Scientist: The target is a YCII-related domain-containing protein from Actinomycetota: MAQYLLSVWHDEDYSNAFETTPPEVIERLHAQVGALNADMEKKGAWVFGGGLVPASSATVVRPGTDGDVSITDGPYAEAKEMMGGFWVIEAPDLDSALEWTRRAALACEGAVELRPFQDG

The starting binder is a nanobody, numbered sequentially along its chain: QVQLVESGGGLVQPGGSLRLSCAASGSISSFFLIGWYRQAPGEQRESVASMVMGETIYYADSVKGRFTISRDNAKNTVALQMNSLKPEDTAVYYCHAREMFTRDSGRYWGQGTQVTVSS

Computed backbone of the complex, before any changes:
């Protein structure tokens, strides 16, 4: 059994998109992801999960000179897409993890990146 | 189990203001959605104002320009500032939160706080 990170990504305009999104769409997404999470738990794939606050709330700390650090608000890189949430799953192989990833992308109605853990 | 506790409801005259507050036992930054719903007698519960993904704000058309949702992460509370209140705003107001990336994808409701707008 190996572990995999499934991360949900959205573009930087994500907050604006939800401003016009009807409540029933939010309900649909929540229900679809809820059903997926329940099935992950039932099949022993669930390890951990979390939603992230927007990248505008991120903080970057970098080492400076003379043992000091610098602290910068905002995300690490200027990217068109930012991670919004994630799962850590356990699966026997990459094909099984890809099937979970396919279902996650459909449930979120958005892009999901699959990344294996190093010691898996 | 997440617990949500509302406060700040009451009786107010038309044109008045109220500020509702919702305290959460879990971190409000972790919710996919946190916000306010209301239900008037004989009506379905409706979304009033919400924060999605910690930043995106939704308002019902009937309250835009009069109500403001905000959060205080240090106090772990979400507030609804209600200005220019009208009799049609009379309802029980509920704090509501949803988790998305958790095992049970929970849906949480407070017990509600009554807001009454009348002469």

Where do they meet?

Colleague: The structures and binding effects here are all inferred by computation rather than observed. The binder's CDR3 runs along the target's helical residues E27, H30, N37 and E41, and sets its F101 against the target's strands. CDR1 touches target I26, while CDR2 reaches target F18, P23 and P54. Each design is compared with the reference, the best one so far.

Scientist: Is the T56S design, mutated in CDR2, a poorer binder than the start?

Colleague: No, it is predicted to be better and becomes the reference. Serine lacks threonine's methyl but still rests against target F18, and it adds a hydrogen bond to the target's S15 backbone. Binder S47 also meets target P23.

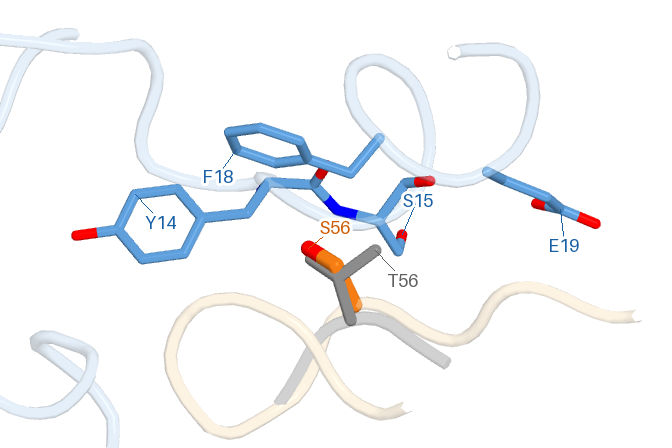
T56S near target Y14, S15, F18 and E19, with the old side chain gray, the new one orange and target residues blue. Each close-up shows one of several predicted models, with close polar atoms joined by dashes; only those that persist from model to model count as bonds in the text.

Scientist: Is T102E, in CDR3, an improvement?

Colleague: No, a predicted step backward. The backbone bond to target N37 survives, but binder S56, F101 and S105 lose hydrogen bonds. The longer, charged side chain may disturb how the loop sits.

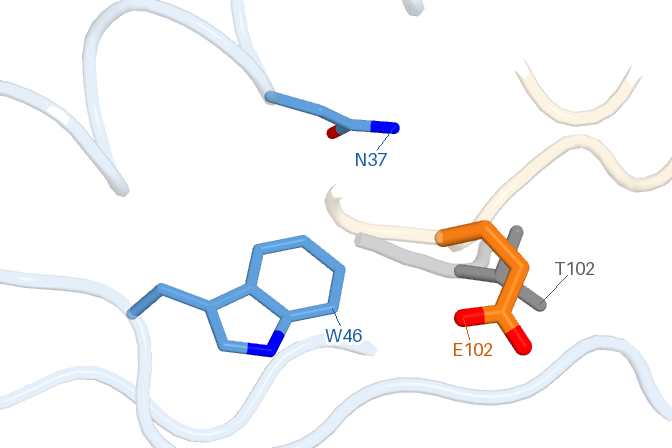
T102E beside target N37 and W46.

Scientist: Does R98L, also in CDR3, retain less affinity?

Colleague: No, it is computed to hold more and becomes the reference. Leucine gives up arginine's salt bridge to target E27 and lies against both E27 and H30. Binder Y37 and H96 now hydrogen-bond to that glutamate, and binder L33 touches target I26. A compact hydrophobic residue apparently lets other groups satisfy the charge.

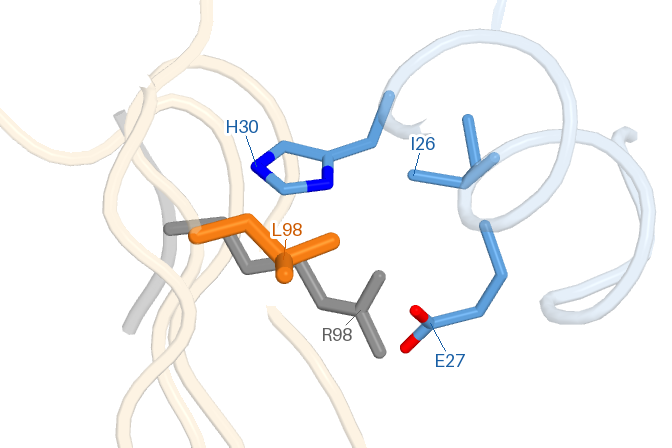
R98L with target I26, E27 and H30.

Scientist: Say we put F32V into CDR1. Gain, loss or no real change?

Colleague: No real change is predicted, so F32 stays. Phenylalanine touches target F18 and I26, whereas valine reaches only I26. New binder contacts with target P22 and P23 may compensate.

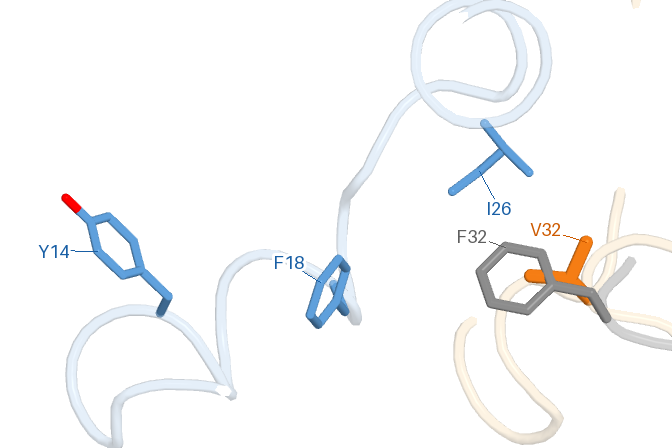
F32V near target Y14, F18 and I26.

Scientist: Suppose G106S enters CDR3. What happens to binding?

Colleague: It is expected to weaken. Serine keeps glycine's backbone hydrogen bond to target H30, so the contacts don't explain the loss.

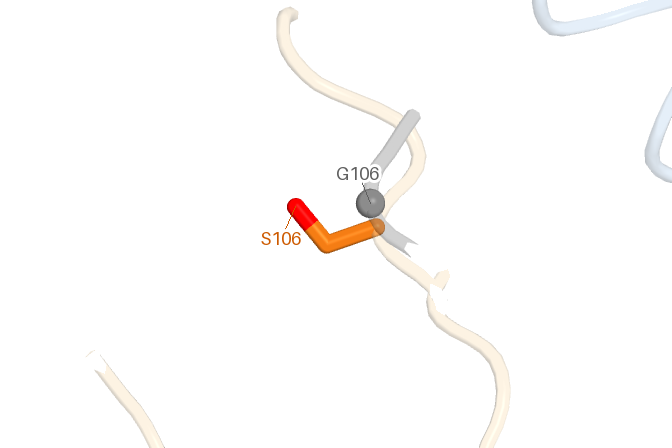
G106S, with no target residue close enough to draw.

Scientist: Pick the word for G106L: stronger or weaker?

Colleague: Weaker, as modelled. The backbone bond disappears, and leucine only grazes target H30. Glycine may allow a loop shape that residues with side chains adopt less easily.

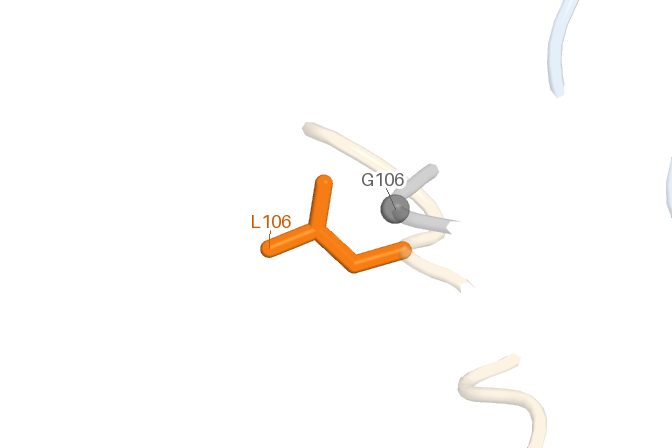
A close view of G106L in the binder.

Scientist: Is R107E, next along CDR3, a poorer binder than the reference?

Colleague: Yes, poorer in the prediction. Arginine forms a salt bridge with target E27 and leans on H30. Glutamate loses the bridge and hardly reaches that histidine, and its charge probably suits the acidic neighborhood badly.

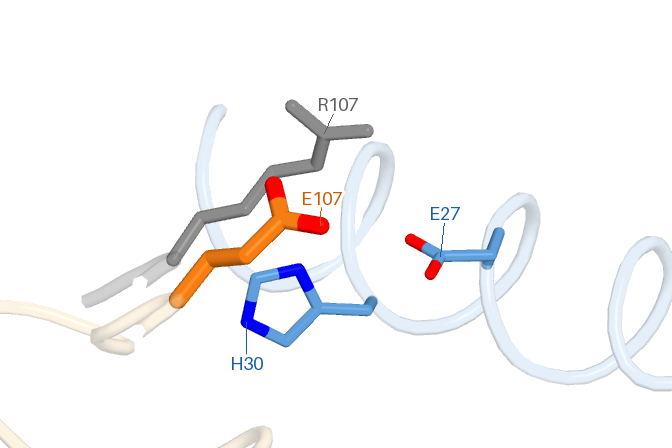
R107E with target E27 and H30.

Scientist: Does L98F improve on the reference?

Colleague: No, it is a computed step backward. The ring keeps contact with target H30 but trades E27 for I26. Hydrogen bonds from binder H96 to target E27 and binder G106 to target H30 vanish, suggesting that the extra bulk displaces its neighbors.

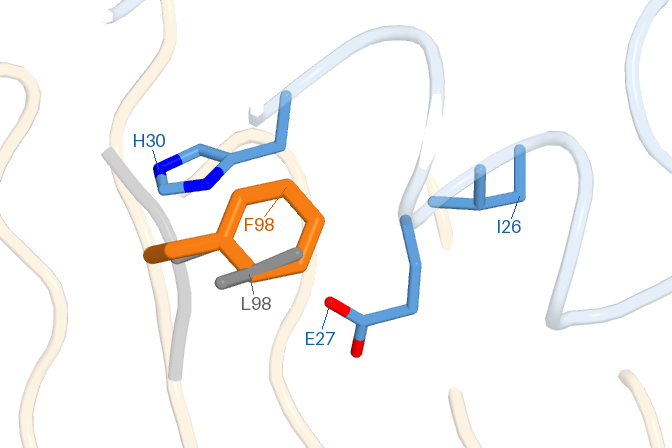
L98F beside target I26, E27 and H30.

Scientist: Does T102F retain less affinity?

Colleague: Yes, far less is predicted. This position loses its backbone bond to target N37, and binder S105 loses its bond to the same residue. The bond between binder F101 and target G50 goes too. A large ring probably fits this stretch of loop poorly.

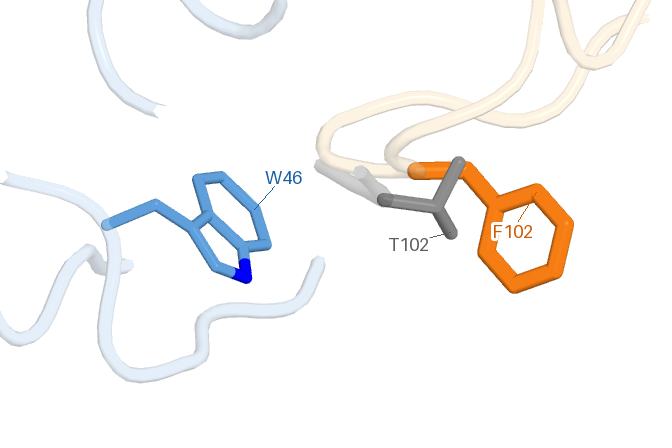
T102F near target W46.

Scientist: Say we engineer in G106Y. Gain, loss or no real change?

Colleague: A large predicted loss. Like leucine, tyrosine forfeits the backbone bond to target H30 and scarcely touches it. Since even serine fares worse with that bond intact, glycine's small size or flexibility is the likelier requirement.

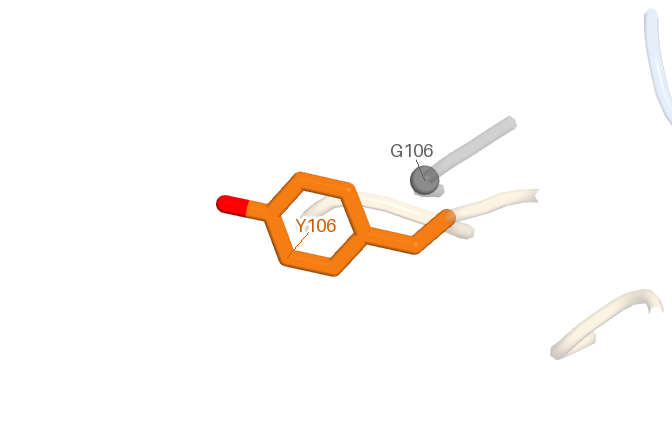
A close view of G106Y in the binder.

Scientist: Suppose F101E is introduced into CDR3. What happens?

Colleague: Binding is expected to weaken greatly. Phenylalanine covers target V8, G50, G51, G85 and W87, with a backbone bond to G50. Glutamate finds no lasting contact, and the binder shifts position. Those glycines likely leave a flat surface that suits a ring and offers a charge little.

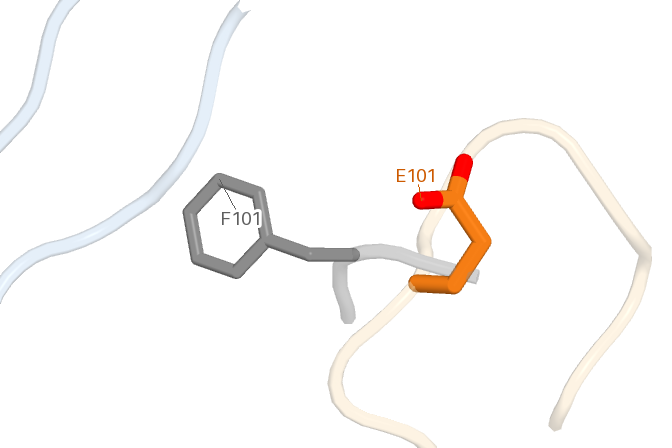
F101E, with the old binder laid onto the new pose.

Scientist: Stronger or weaker for S105H, in CDR3?

Colleague: Neither; the predictions are about equal, so S105 stays. Histidine trades serine's hydrogen bond to target N37 for packing against H30, V33 and G34, plus bonds to the H30 and G34 backbones. Binder M100, T102 and R103 lose contacts, which may cancel the benefit.

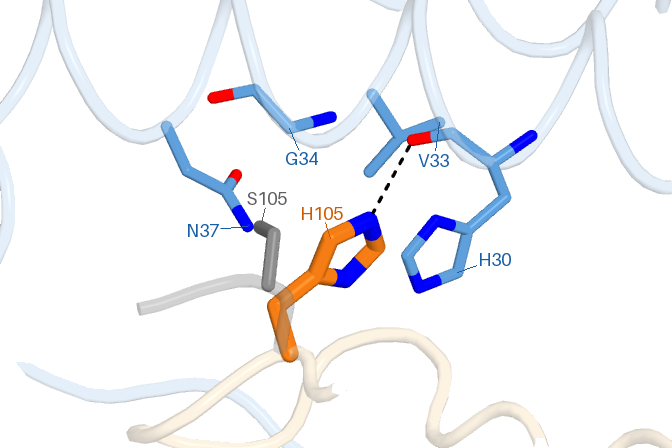
S105H among target H30, V33, G34 and N37.

Scientist: Is R103K, in the same loop, a poorer binder?

Colleague: No, it is modelled as equivalent, and the reference stands. Lysine preserves the positive charge, the salt bridge to target E41 and the contact with target W46.

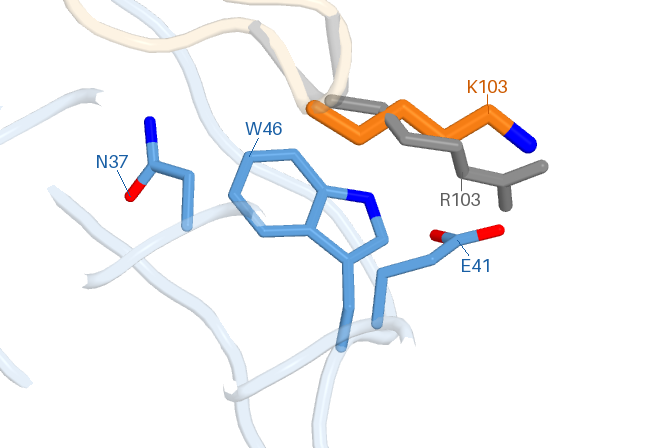
R103K with target N37, E41 and W46.

Scientist: Is F101L an improvement?

Colleague: No, predicted binding slips. Leucine still lies on target G50, G51, G85 and W87, but loses V8 and the backbone bond to G50. Being hydrophobic seems to go only partway toward replacing the broad, flat ring.

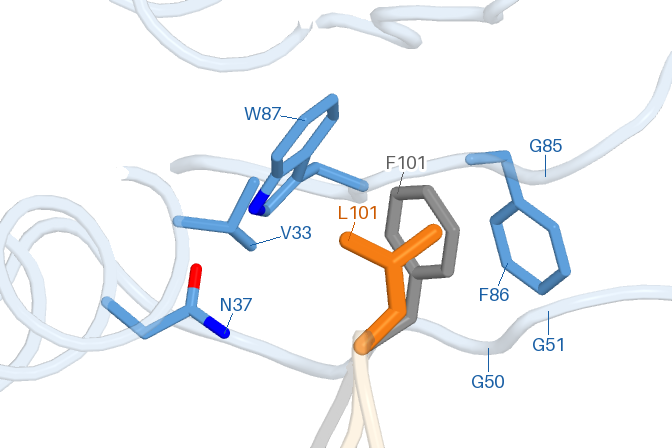
F101L with target V33, N37, G50, G51, G85, F86 and W87.

Scientist: Does T102S retain less affinity than the reference?

Colleague: No, about the same is computed, and T102 stays. Serine loses the backbone bond to target N37 and only brushes N37 and W46. Binder F101 and S105 lose the same hydrogen bonds as with T102F, so side-chain size may matter more than those bonds. A new bond from binder R103 to the target's V47 backbone may also help.

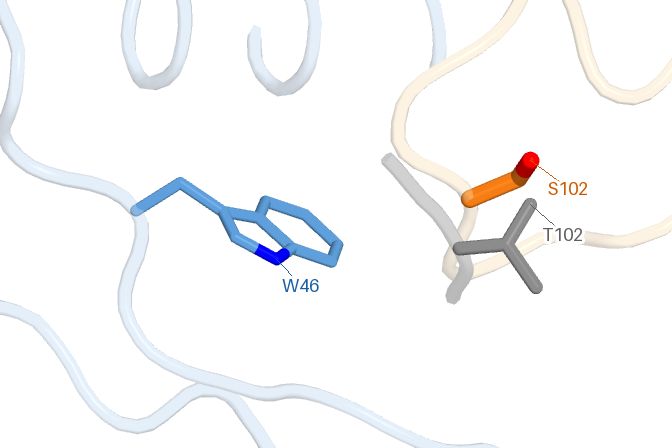
T102S near target W46.

Scientist: Say we make the reversion S56T. Gain, loss or no real change?

Colleague: No real change in predicted binding, so S56 stays. Threonine now keeps the bond to the target's S15 backbone and touches F18 and E19. Serine's earlier advantage may therefore depend on the rest of the binder.

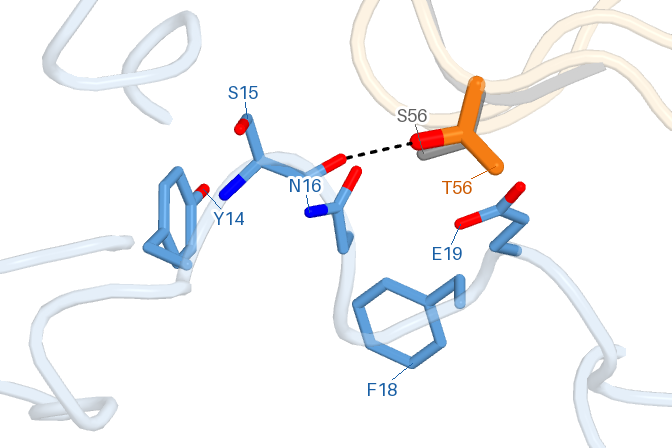
S56T beside target Y14, S15, N16, F18 and E19.

Scientist: Suppose we introduce R103I. What happens to binding?

Colleague: It is predicted to improve, and this becomes the reference. Isoleucine rests against target E41 and W46 without arginine's salt bridge. Binder F101 gains contact with target F86 and binder R107 bonds to target H30, while hydrogen bonds from binder F101 and S105 to target G50 and N37 lapse. A branched hydrophobic group may suit the tryptophan's surface better than a long, charged one.

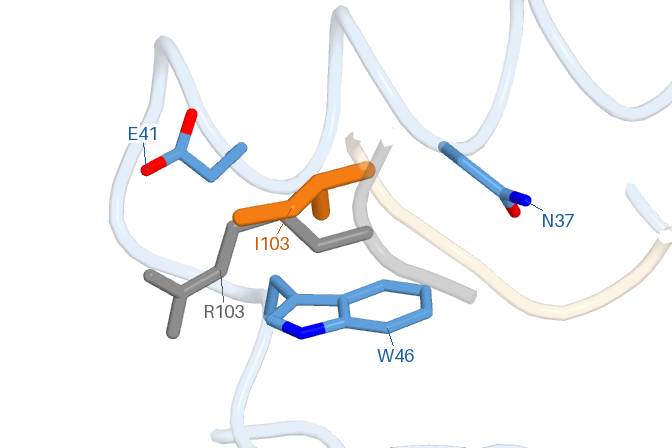
R103I with target N37, E41 and W46.

Scientist: Which word fits L98D, stronger or weaker?

Colleague: Far weaker, by prediction. No reliable bound arrangement emerges, so there are no new contacts to read. Leucine sits against target E27 and H30, and aspartate would plausibly remove that packing while bringing like charges together.

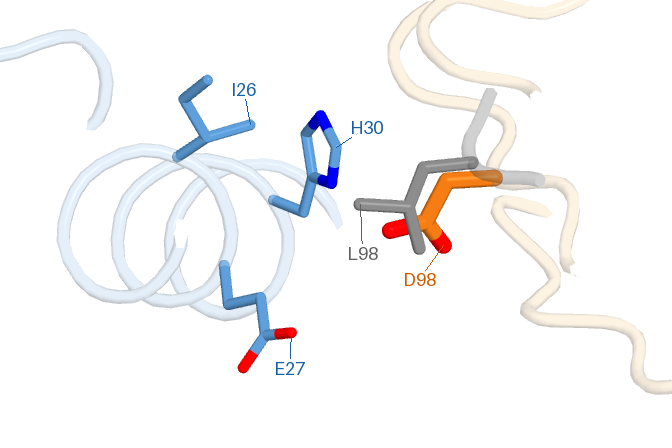
L98D with target I26, E27 and H30.

Scientist: Is E99D, in CDR3, a poorer binder than the reference?

Colleague: Yes, it is modelled as poorer. The side chain shortens, but its charge and the backbone bond to target H30 remain. The contacts leave this result unexplained.

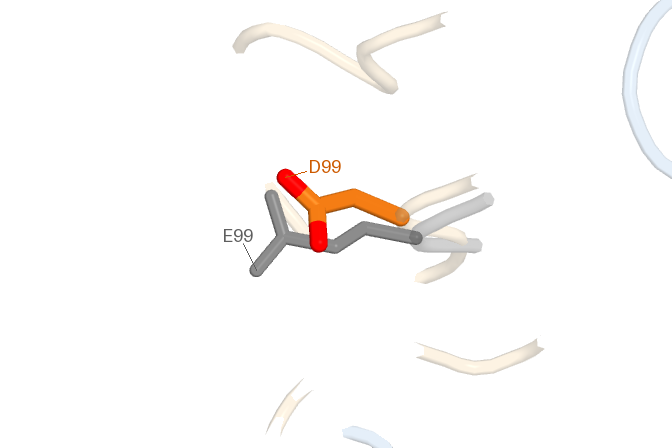
A close view of E99D in the binder.

Scientist: Which design is best overall?

Colleague: The one carrying T56S, R98L and R103I. It is predicted to bind far better than the start, with moderate confidence in the modelled interface. Its sequence is: QVQLVESGGGLVQPGGSLRLSCAASGSISSFFLIGWYRQAPGEQRESVASMVMGESIYYADSVKGRFTISRDNAKNTVALQMNSLKPEDTAVYYCHALEMFTIDSGRYWGQGTQVTVSS

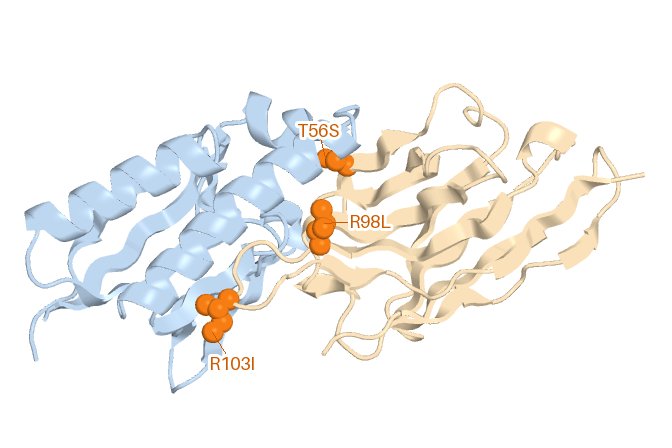
The whole final complex, with the target pale blue, the binder pale orange and side chains that differ from the start as orange spheres.

Scientist: So what does this target want from a binder?

Colleague: The predictions favor an interface carried by CDR3. That means aromatic F101 on the target's glycine-rich strands, medium-sized hydrophobic L98 against target E27 and H30, and hydrophobic I103 beside target W46. Salt bridges need judging individually: those from binder positions 98 and 103 can go, while positive R107 is favored over glutamate near target E27.

Within the loop, they favor glycine at 106, a small threonine or serine at 102, and glutamate over aspartate at 99. Binder positions 32, 56 and 105 look more tolerant. The mutations to avoid are acidic residues at 98, 101, 102 or 107, aromatic bulk at 98 or 102, leucine in place of the ring at 101, and added side chains at 106.